# Tuning a helical minibinder against the lipoprotein VirB7

The target is VirB7, a putative type IV secretion system lipoprotein from Bacteroidota, or possibly one domain of it: MKKHLLAFSLVLLLAGCEKAIQHAQEDLVIRAMTDGQWVITSFTLNSTNISSDFTNYRFKYYSNKTVDAINNGAVENTGTWEGNANTMTISANFAAPAYPLTLINGNWQITRNSWTYVEATQSSGSDIKTLRLDKQ

The starting design is a 66-residue minibinder: SNEDDEEFLKLVREAIKHAKSILQRLKNMRQFVEGEEPEELRKLIDSLIEITEKLIEILEEIVANN

Folding the sequences together gives this model.
């Protein structure tokens, strides 16, 4: 078998494997986020701890890429979400959010995580935010 | 021919690019399953990482020796 035919076949195989792994990776993110509900256990805005503003909130993520912000057991707002395990980012977009959901919108860089927690940061203008989510 | 050798090395470099992308995705997936009960999934991902690293090493040696 000629060398360049073998190399070409290897490129095609690896490109196919890459696509399959990307799909598996996306499915893994969906399963991780949609299993259970999430609470904010830590939130800082410019190094100020404002975690208490989120005490009564739970977040339920759905596989159709919607997310409910549940306040005191009632859905306050339903937005959209995305997760990207290639860039290690997660985002939410609530339409016309009231405080504190105004702080949640946008893209977050994941800094540490497991199946049951996410730690992330966001820079928005001059604001630096940190977030910790824990699965319930 | 010289053109055949250059096309071969071009394809090997493209394969390396894909293999490195695969490796990074596997490492990101490995982080997601850290501390989780399904040990077999963790072991599978660790094995795929090891195989991919060895493949990259072999391909990079081919480029370096040609």
């Amino acid at each position: 078998m000629k060398k360049h035919l073998l190399a070409f076949s290897l490129v095609l195989l690896l490109a196919g494997c890459e696509k399959a792994i990307q799909h598996a990776q996306e499915d893994l993110v969906i399963r991780a986020m949609t299993d259970g509900q999430w609470v904010i256990t830590s939130f800082t805005l410019n190094s100020t701890n404002i975690s208490s503003d989120f005490t009564n909130y739970r977040f339920k993520y759905y596989s159709n890429k919607t997310v409910d912000a549940i306040n005191n057991g009632a859905v306050e707002n339903t937005g959209t979400w995305e997760g990207n395990a290639n860039t290690m980012t997660i985002s939410a977009n609530f339409a016309a959010p009231a405080y504190p959901l105004t702080l949640i919108n946008g893209n977050w860089q994941i800094t540490r995580n497991s199946w049951t927690y996410v730690e992330a940061t966001q820079s928005s203008g001059s604001d630096i935010k940190t977030l910790r989510l824990d699965k319930q | 021919s010289n053109e055949d050798d250059e096309e071969f090395l071009k394809l090997v470099r493209e394969a390396i690019k894909h293999a490195k992308s695969i490796l990074q995705r596997l490492k990101n997936m490995r982080q997601f399953v850290e501390g989780e009960e399904p040990e077999e999934l963790r072991k599978l991902i660790d094995s795929l990482i090891e195989i991919t690293e060895k493949l990259i090493e072999i391909l990079e040696e081919i480029v370096a020796n040609n």

The binder has two helices joined by a loop. Its first helix lies along a helical stretch of the target, passing the target's hydrophobic Leu10, Val11 and Leu14, then Glu18, Ile21, Gln25 and Leu28. The end of that helix and the loop meet a patch around target Ala85, Met88, Asn113 and Trp115.

All structures and outcomes here are computed predictions, with no experiment behind them. Each candidate is built on the current lead, initially the starting design, and compared with it.

## 1. Ala15→Tyr

Ala15, in the binder's first helix, rests against target Leu10. Tyrosine here is predicted to be severely damaging. The binder can no longer be placed reliably, which suggests that an aromatic ring does not fit where a methyl group did.

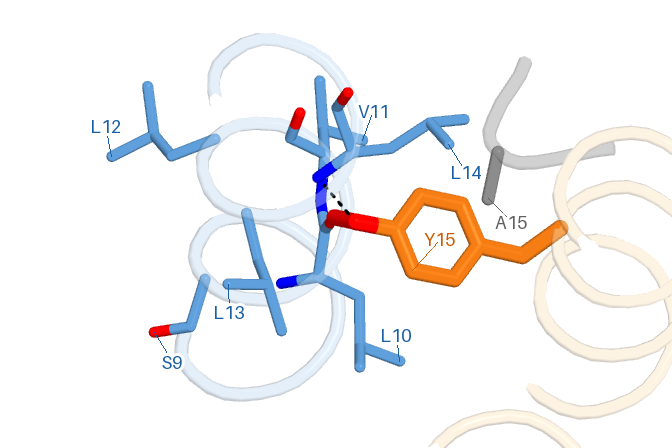
Ala15→Tyr, with the old side chain in gray, the new one in orange and target residues Ser9 to Leu14 in blue. Throughout, dashed lines are the polar contacts of just the one model drawn; the text follows the consensus of the predictions, so the two can differ.

## 2. Glu36→Asp

This change shortens a binder loop residue that leans on target Trp115. It is predicted to be tolerated, and the lead stays as it is. Asp36 makes no lasting contact, but binder Val33 now meets the tryptophan, perhaps making up for the loss.

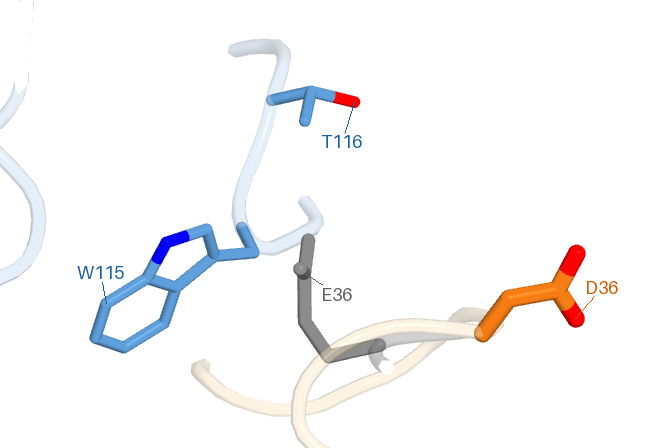
Glu36→Asp beside target Trp115 and Thr116.

## 3. Ala15→Gln

The binder's alanine facing target Leu10 becomes a longer, flexible, polar residue. The candidate ranks far worse. Gln15 reaches target Leu10, Val11 and Leu14, while binder Leu11, Glu14 and His18 each lose some packing. Taken with the tyrosine result, this suggests that the helices need a small residue here to sit close together.

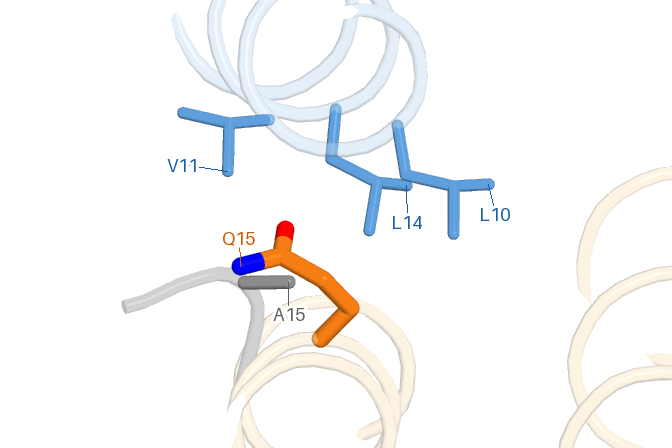
Ala15→Gln with target Leu10, Val11 and Leu14.

## 4. Leu55→Thr

Leu55 reaches from the binder's second helix to target Leu14. Threonine makes a much poorer predicted binder, with no dependable arrangement of the complex. A shorter, partly polar side chain probably covers the target's leucine badly, and it may also weaken the binder's own helix packing.

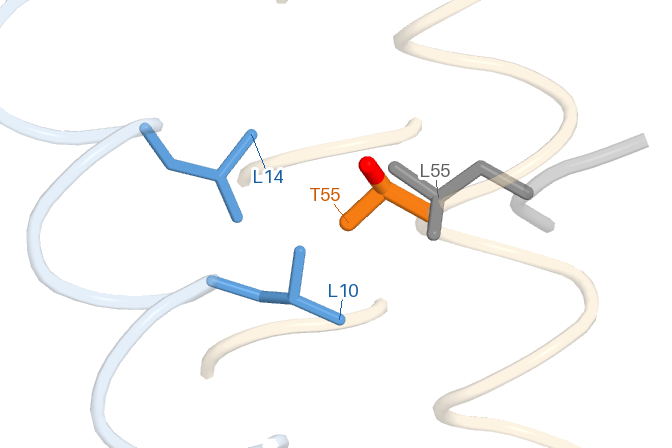
Leu55→Thr near target Leu10 and Leu14.

## 5. Met29→His

Late in the binder's first helix, Met29 lies against target Ala24, Gln25 and Leu28. The change is predicted to diminish binding sharply. There is no trustworthy pose to inspect, but a rigid, polar ring seems a poor substitute for a nonpolar chain that can mold itself to the surface.

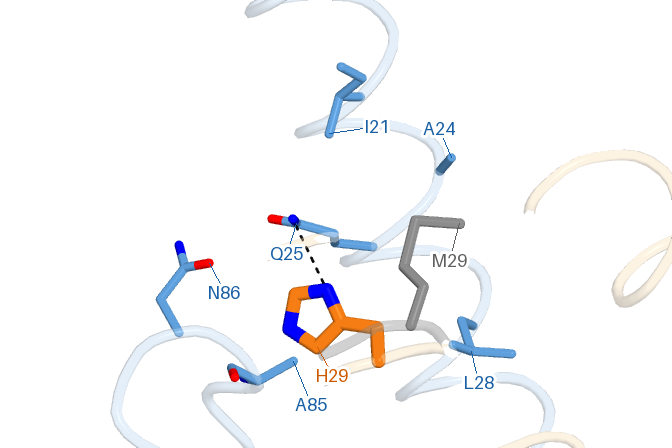
Met29→His among target Ile21, Ala24, Gln25 and Leu28.

## 6. His18→Arg and Gln31→Met

Both changes fall in the binder's first helix. His18 touches target Leu14 and Ala15 and hydrogen-bonds to target Glu18, while Gln31 hydrogen-bonds to target Asn113. The pair ranks about level with the current lead and is not kept.

Arg18 retains the Leu14 contact and forms a salt bridge with target Glu18, and Met31 moves onto target Met88. Either both exchanges are roughly even, or their effects cancel.

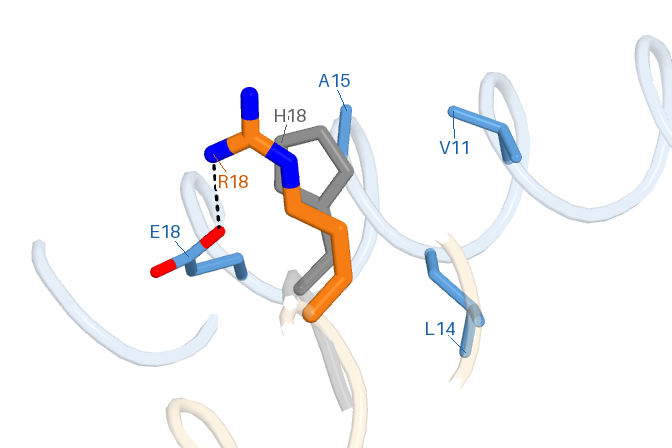
His18→Arg with target Val11, Leu14, Ala15 and Glu18.

## 7. Asn28→Ile and Phe32→Gln

Binder Asn28 hydrogen-bonds to the backbone of target Ala85 and touches target Met88. One turn on, Phe32 nestles among target Leu28, Val29, Ala85, Met88 and Asn113, its backbone bonded to that of target Trp115. Together the changes are predicted to be highly damaging, leaving the binder's position uncertain. Losing either the hydrogen bond or the aromatic packing could be responsible, and this candidate cannot separate them.

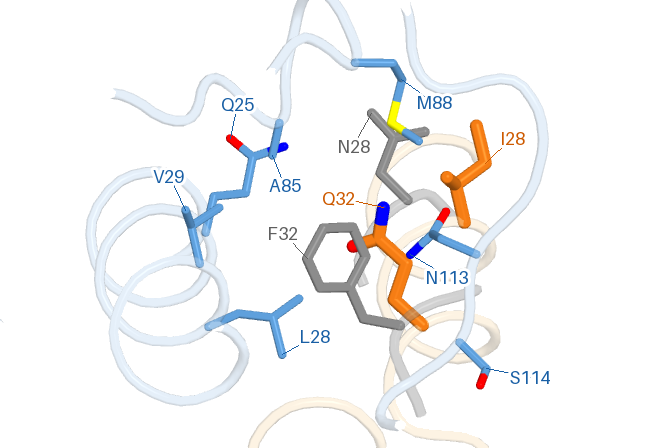
Asn28→Ile and Phe32→Gln facing target Leu28, Val29, Ala85, Met88 and Asn113.

## 8. Phe32→Tyr

Here the binder's ring, seated by target Leu28, Val29 and Met88, acquires a hydroxyl. The result ranks far worse, and no convincing complex emerges. This largely nonpolar pocket probably offers the hydroxyl neither room nor a good partner, so aromatic character alone appears insufficient.

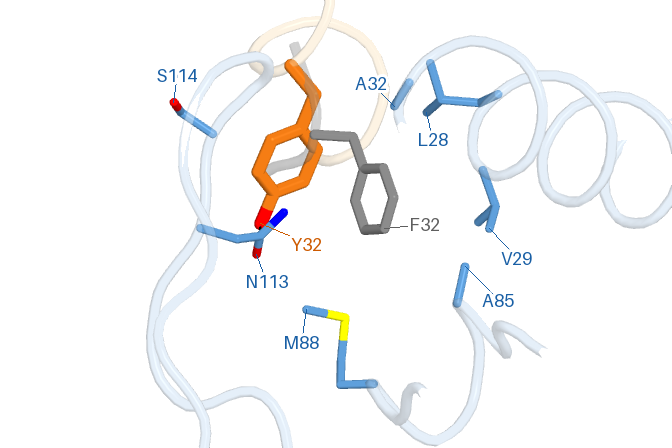
Phe32→Tyr surrounded by target Leu28, Val29, Ala32, Ala85 and Met88.

## 9. Gln31→Asn

The binder amide that hydrogen-bonds to target Asn113 is shortened by one carbon. Predicted binding is essentially unchanged, and the starting design remains the lead. Asn31 only grazes target Met88, Asn113 and Ser114. As in the candidate carrying Met31, the glutamine's hydrogen bond looks dispensable.

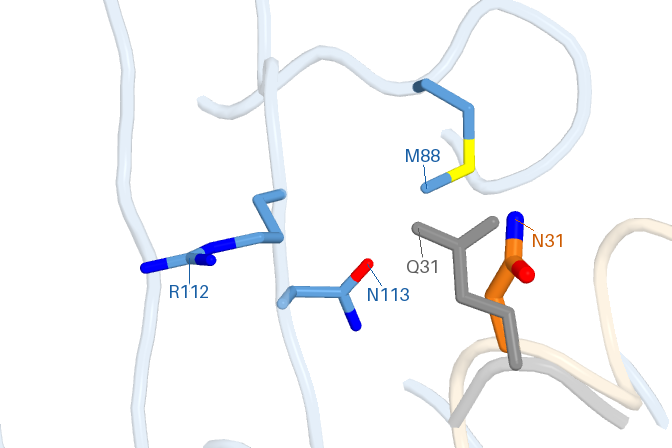
Gln31→Asn near target Met88, Arg112 and Asn113.

## 10. Arg25→Leu

Arg25, in the binder's first helix, lies across target Ile21, Gln22 and Gln25, hydrogen-bonding to the last. Leucine is predicted to boost binding, and this candidate becomes the current lead.

Leu25 keeps the packing against target Ile21 and Gln22 and adds target Asn86, while binder Leu26 also settles on Ile21. The useful part of the arginine may have been its hydrocarbon stem. Leucine offers similar surface with less flexibility and no charge to bury.

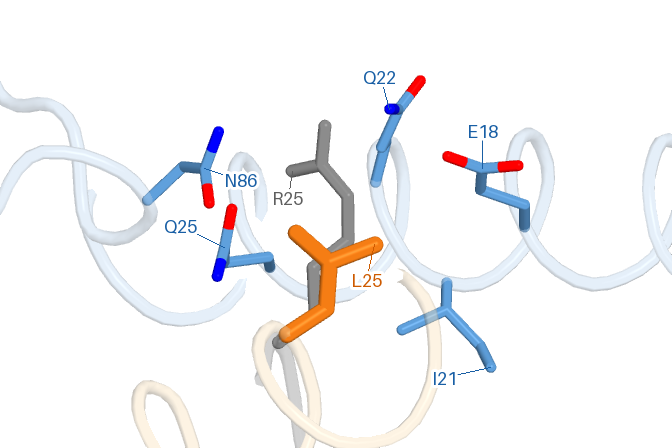
Arg25→Leu with target Ile21, Gln22, Gln25 and Asn86.

## 11. Pro38→Met and Ser47→Ala

Neither Pro38 in the binder's loop nor Ser47 in its second helix consistently touches the target. The combination is a poorer predicted binder than the current lead. Met38 finds target Trp115 and Ala47 stays out of contact, but binder Met29, Gln31 and Phe32 lose their respective contacts with target Ala24, Asn113 and Met88. The new loop contact may disturb the helix end, though neither change is tested alone.

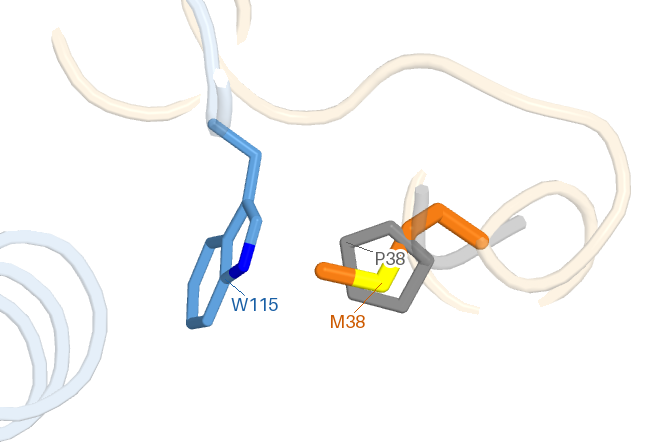
Pro38→Met beside target Trp115.

## 12. Pro38→Asp

The same loop proline, which has no regular partner on the target, now becomes an acid. This is predicted to be advantageous, and Asp38 joins Leu25 in the lead. The aspartate makes no persistent contact either, so the contacts do not explain the gain. Altered loop geometry or longer-range electrostatics might contribute.

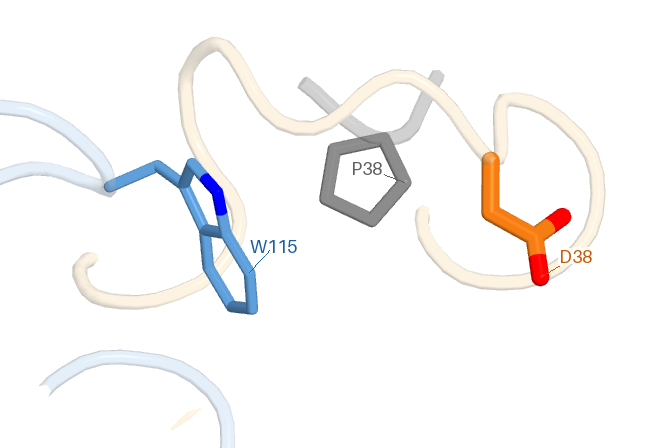
Pro38→Asp shown with target Trp115.

## 13. Gln31→Gly and Glu34→Gly

In the current lead, binder Gln31 hydrogen-bonds to target Asn113. Glu34, in the loop, touches target Ser114 and shares a backbone hydrogen bond with target Trp115. With both side chains removed, the candidate ranks better and takes over as lead.

Gly31 now bonds to the backbone of Trp115 in place of binder residues 32 and 34, and Gly34 only brushes that tryptophan. Binder Met29 gains target Ile21 while losing Ala24, binder Phe32 reaches target Ala32, and binder Asp38 forms a salt bridge with target Arg31. Glycine's small size and backbone freedom plausibly let the turn reseat itself, though the credit belongs to the pair.

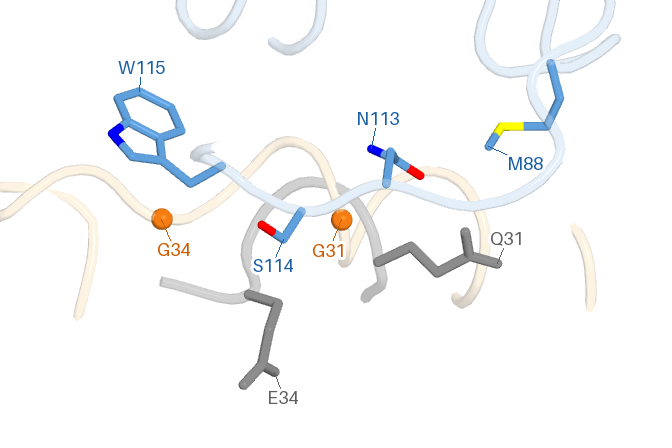
Gln31→Gly and Glu34→Gly with target Met88, Asn113, Ser114 and Trp115.

## 14. Lys54→Glu

This reverses a charge on the binder's second helix, at a position with no stable target contact. The change is predicted to be tolerated but is not carried forward. Glu54 also stays clear of the target, which probably explains why its charge matters so little.

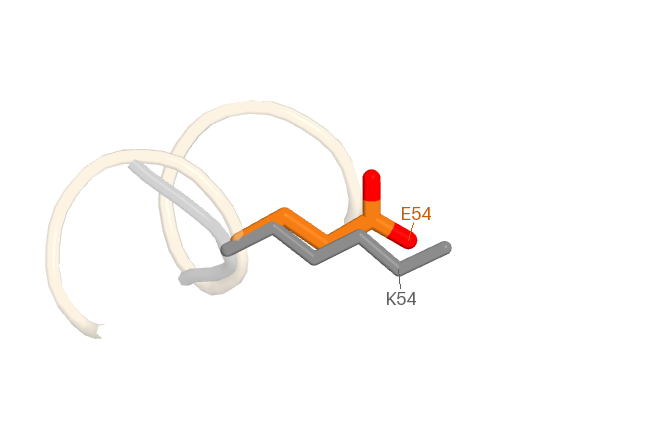
Lys54→Glu, with no target residue near enough to be drawn.

## 15. Asp5→Ala

Near the start of the binder's first helix, Asp5 forms a salt bridge with target Lys3. Alanine ranks about the same, so the lead stands. The bridge disappears and nothing replaces it, suggesting that it contributes little, as is common for ion pairs exposed to water.

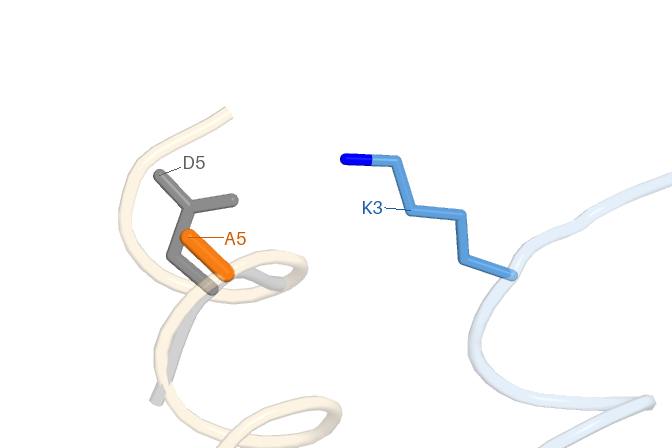
Asp5→Ala opposite target Lys3.

## 16. Gly34→Leu

Gly34 in the binder's loop makes only glancing contact with target Trp115. Leucine is predicted to diminish binding greatly. It merely skims target Ser114, while binder Leu25, Met29 and Phe32 lose target Asn86, Ile21 and Met88, respectively. The turn may now rely on a shape that glycine adopts easily, so that a bulky residue unsettles the neighboring helix.

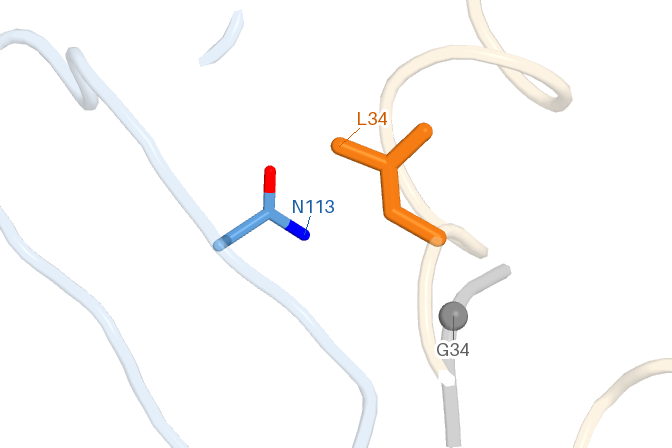
Gly34→Leu near target Asn113, with the old binder laid onto the new pose.

## 17. Glu14→Val

Glu14, in the binder's first helix, sits against target Val11. Swapping it for valine leaves predicted binding about where it was, and the glutamate is retained. Val14 touches the same residue, so this position seems to need only some side-chain surface, charged or otherwise.

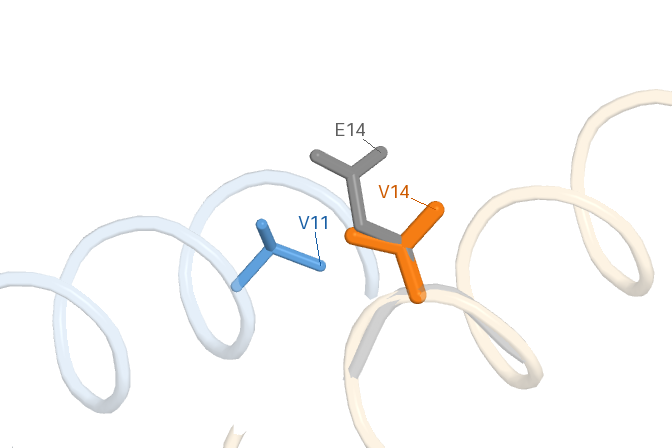
Glu14→Val next to target Val11.

## 18. Asn28→Phe

In the current lead, binder Asn28 contacts target Ala85 and Met88 and hydrogen-bonds to the Ala85 backbone. The phenylalanine candidate ranks worse. Phe28 spreads over target Gln25, Val29, Met88, Ile110 and Asn113, with a backbone hydrogen bond to the last. However, the Ala85 bond is gone, and binder Leu25, Met29 and Phe32 each lose an existing contact. The ring probably crowds its neighbors while sacrificing a well-placed polar interaction.

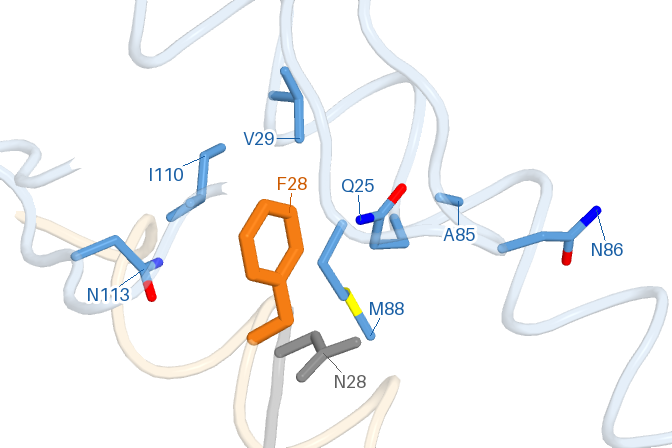
Asn28→Phe among target Gln25, Val29, Ala85, Met88, Ile110 and Asn113.

## 19. Gly31→Leu and Gly35→Val

Binder Gly31 bonds backbone to backbone with target Trp115, which Gly35 in the loop touches only lightly. Replacing both gives a far poorer predicted binder, and the lead is unchanged.

Leu31 scarcely reaches target Met88 and Asn113, and Val35 finds no steady partner. The Trp115 bond is lost, as is the salt bridge from binder Asp38 to target Arg31. Added bulk likely prevents the turn's close approach, although either change could be the cause.

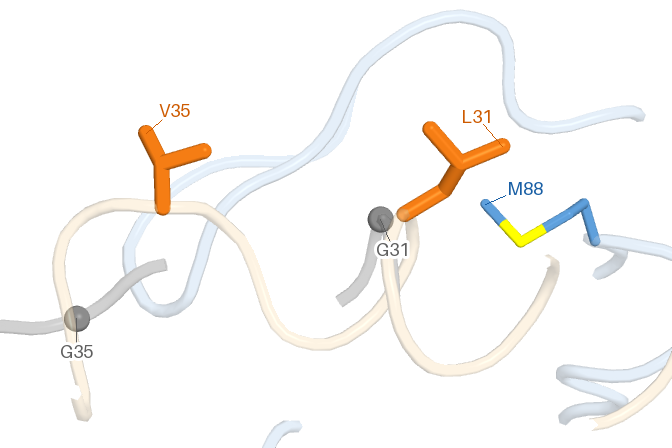
Gly31→Leu and Gly35→Val near target Met88, with the old binder laid onto the new pose.

## The best design

Candidate 13 is the best overall: SNEDDEEFLKLVREAIKHAKSILQLLKNMRGFVGGEEDEELRKLIDSLIEITEKLIEILEEIVANN

It carries Arg25→Leu, Gln31→Gly, Glu34→Gly and Pro38→Asp. It ranks far better than the starting design, and its interface is predicted with confidence.

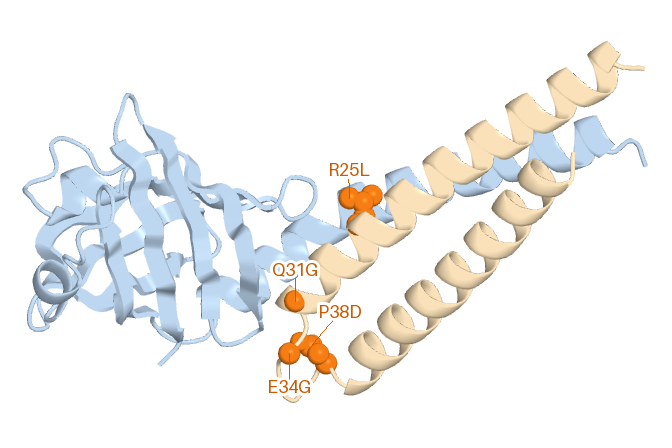
The whole final complex, with the target in pale blue, the binder in pale orange and the side chains that differ from the start as orange spheres.

## What this target wants from a binder

The predictions favor a closely fitted hydrophobic face along the target helix. On the binder, that means a small alanine at 15 against target Leu10, leucine at 55 against target Leu14, and leucine at 25 against target Ile21. Further along, they favor flexible methionine at 29 and phenylalanine at 32, the latter in the pocket lined by target Leu28, Val29 and Met88. Bulk at 15 is best avoided, as are polar groups at 29, 32 and 55, even a single added hydroxyl on the ring.

Around the turn, the favored binder has asparagine at 28 to bond with the backbone of target Ala85, and glycines at 31 and 34, with Gly31 bonded to the backbone of target Trp115. Aspartate at 38 can then pair with target Arg31. Large hydrophobic replacements in this region rank worse, even when they touch more of the target.

Binder positions 5, 14, 36 and 54 appear more forgiving, and position 18 can engage target Glu18 through either histidine or arginine. The predictions leave room to vary these, provided the hydrophobic face and the compact turn are preserved.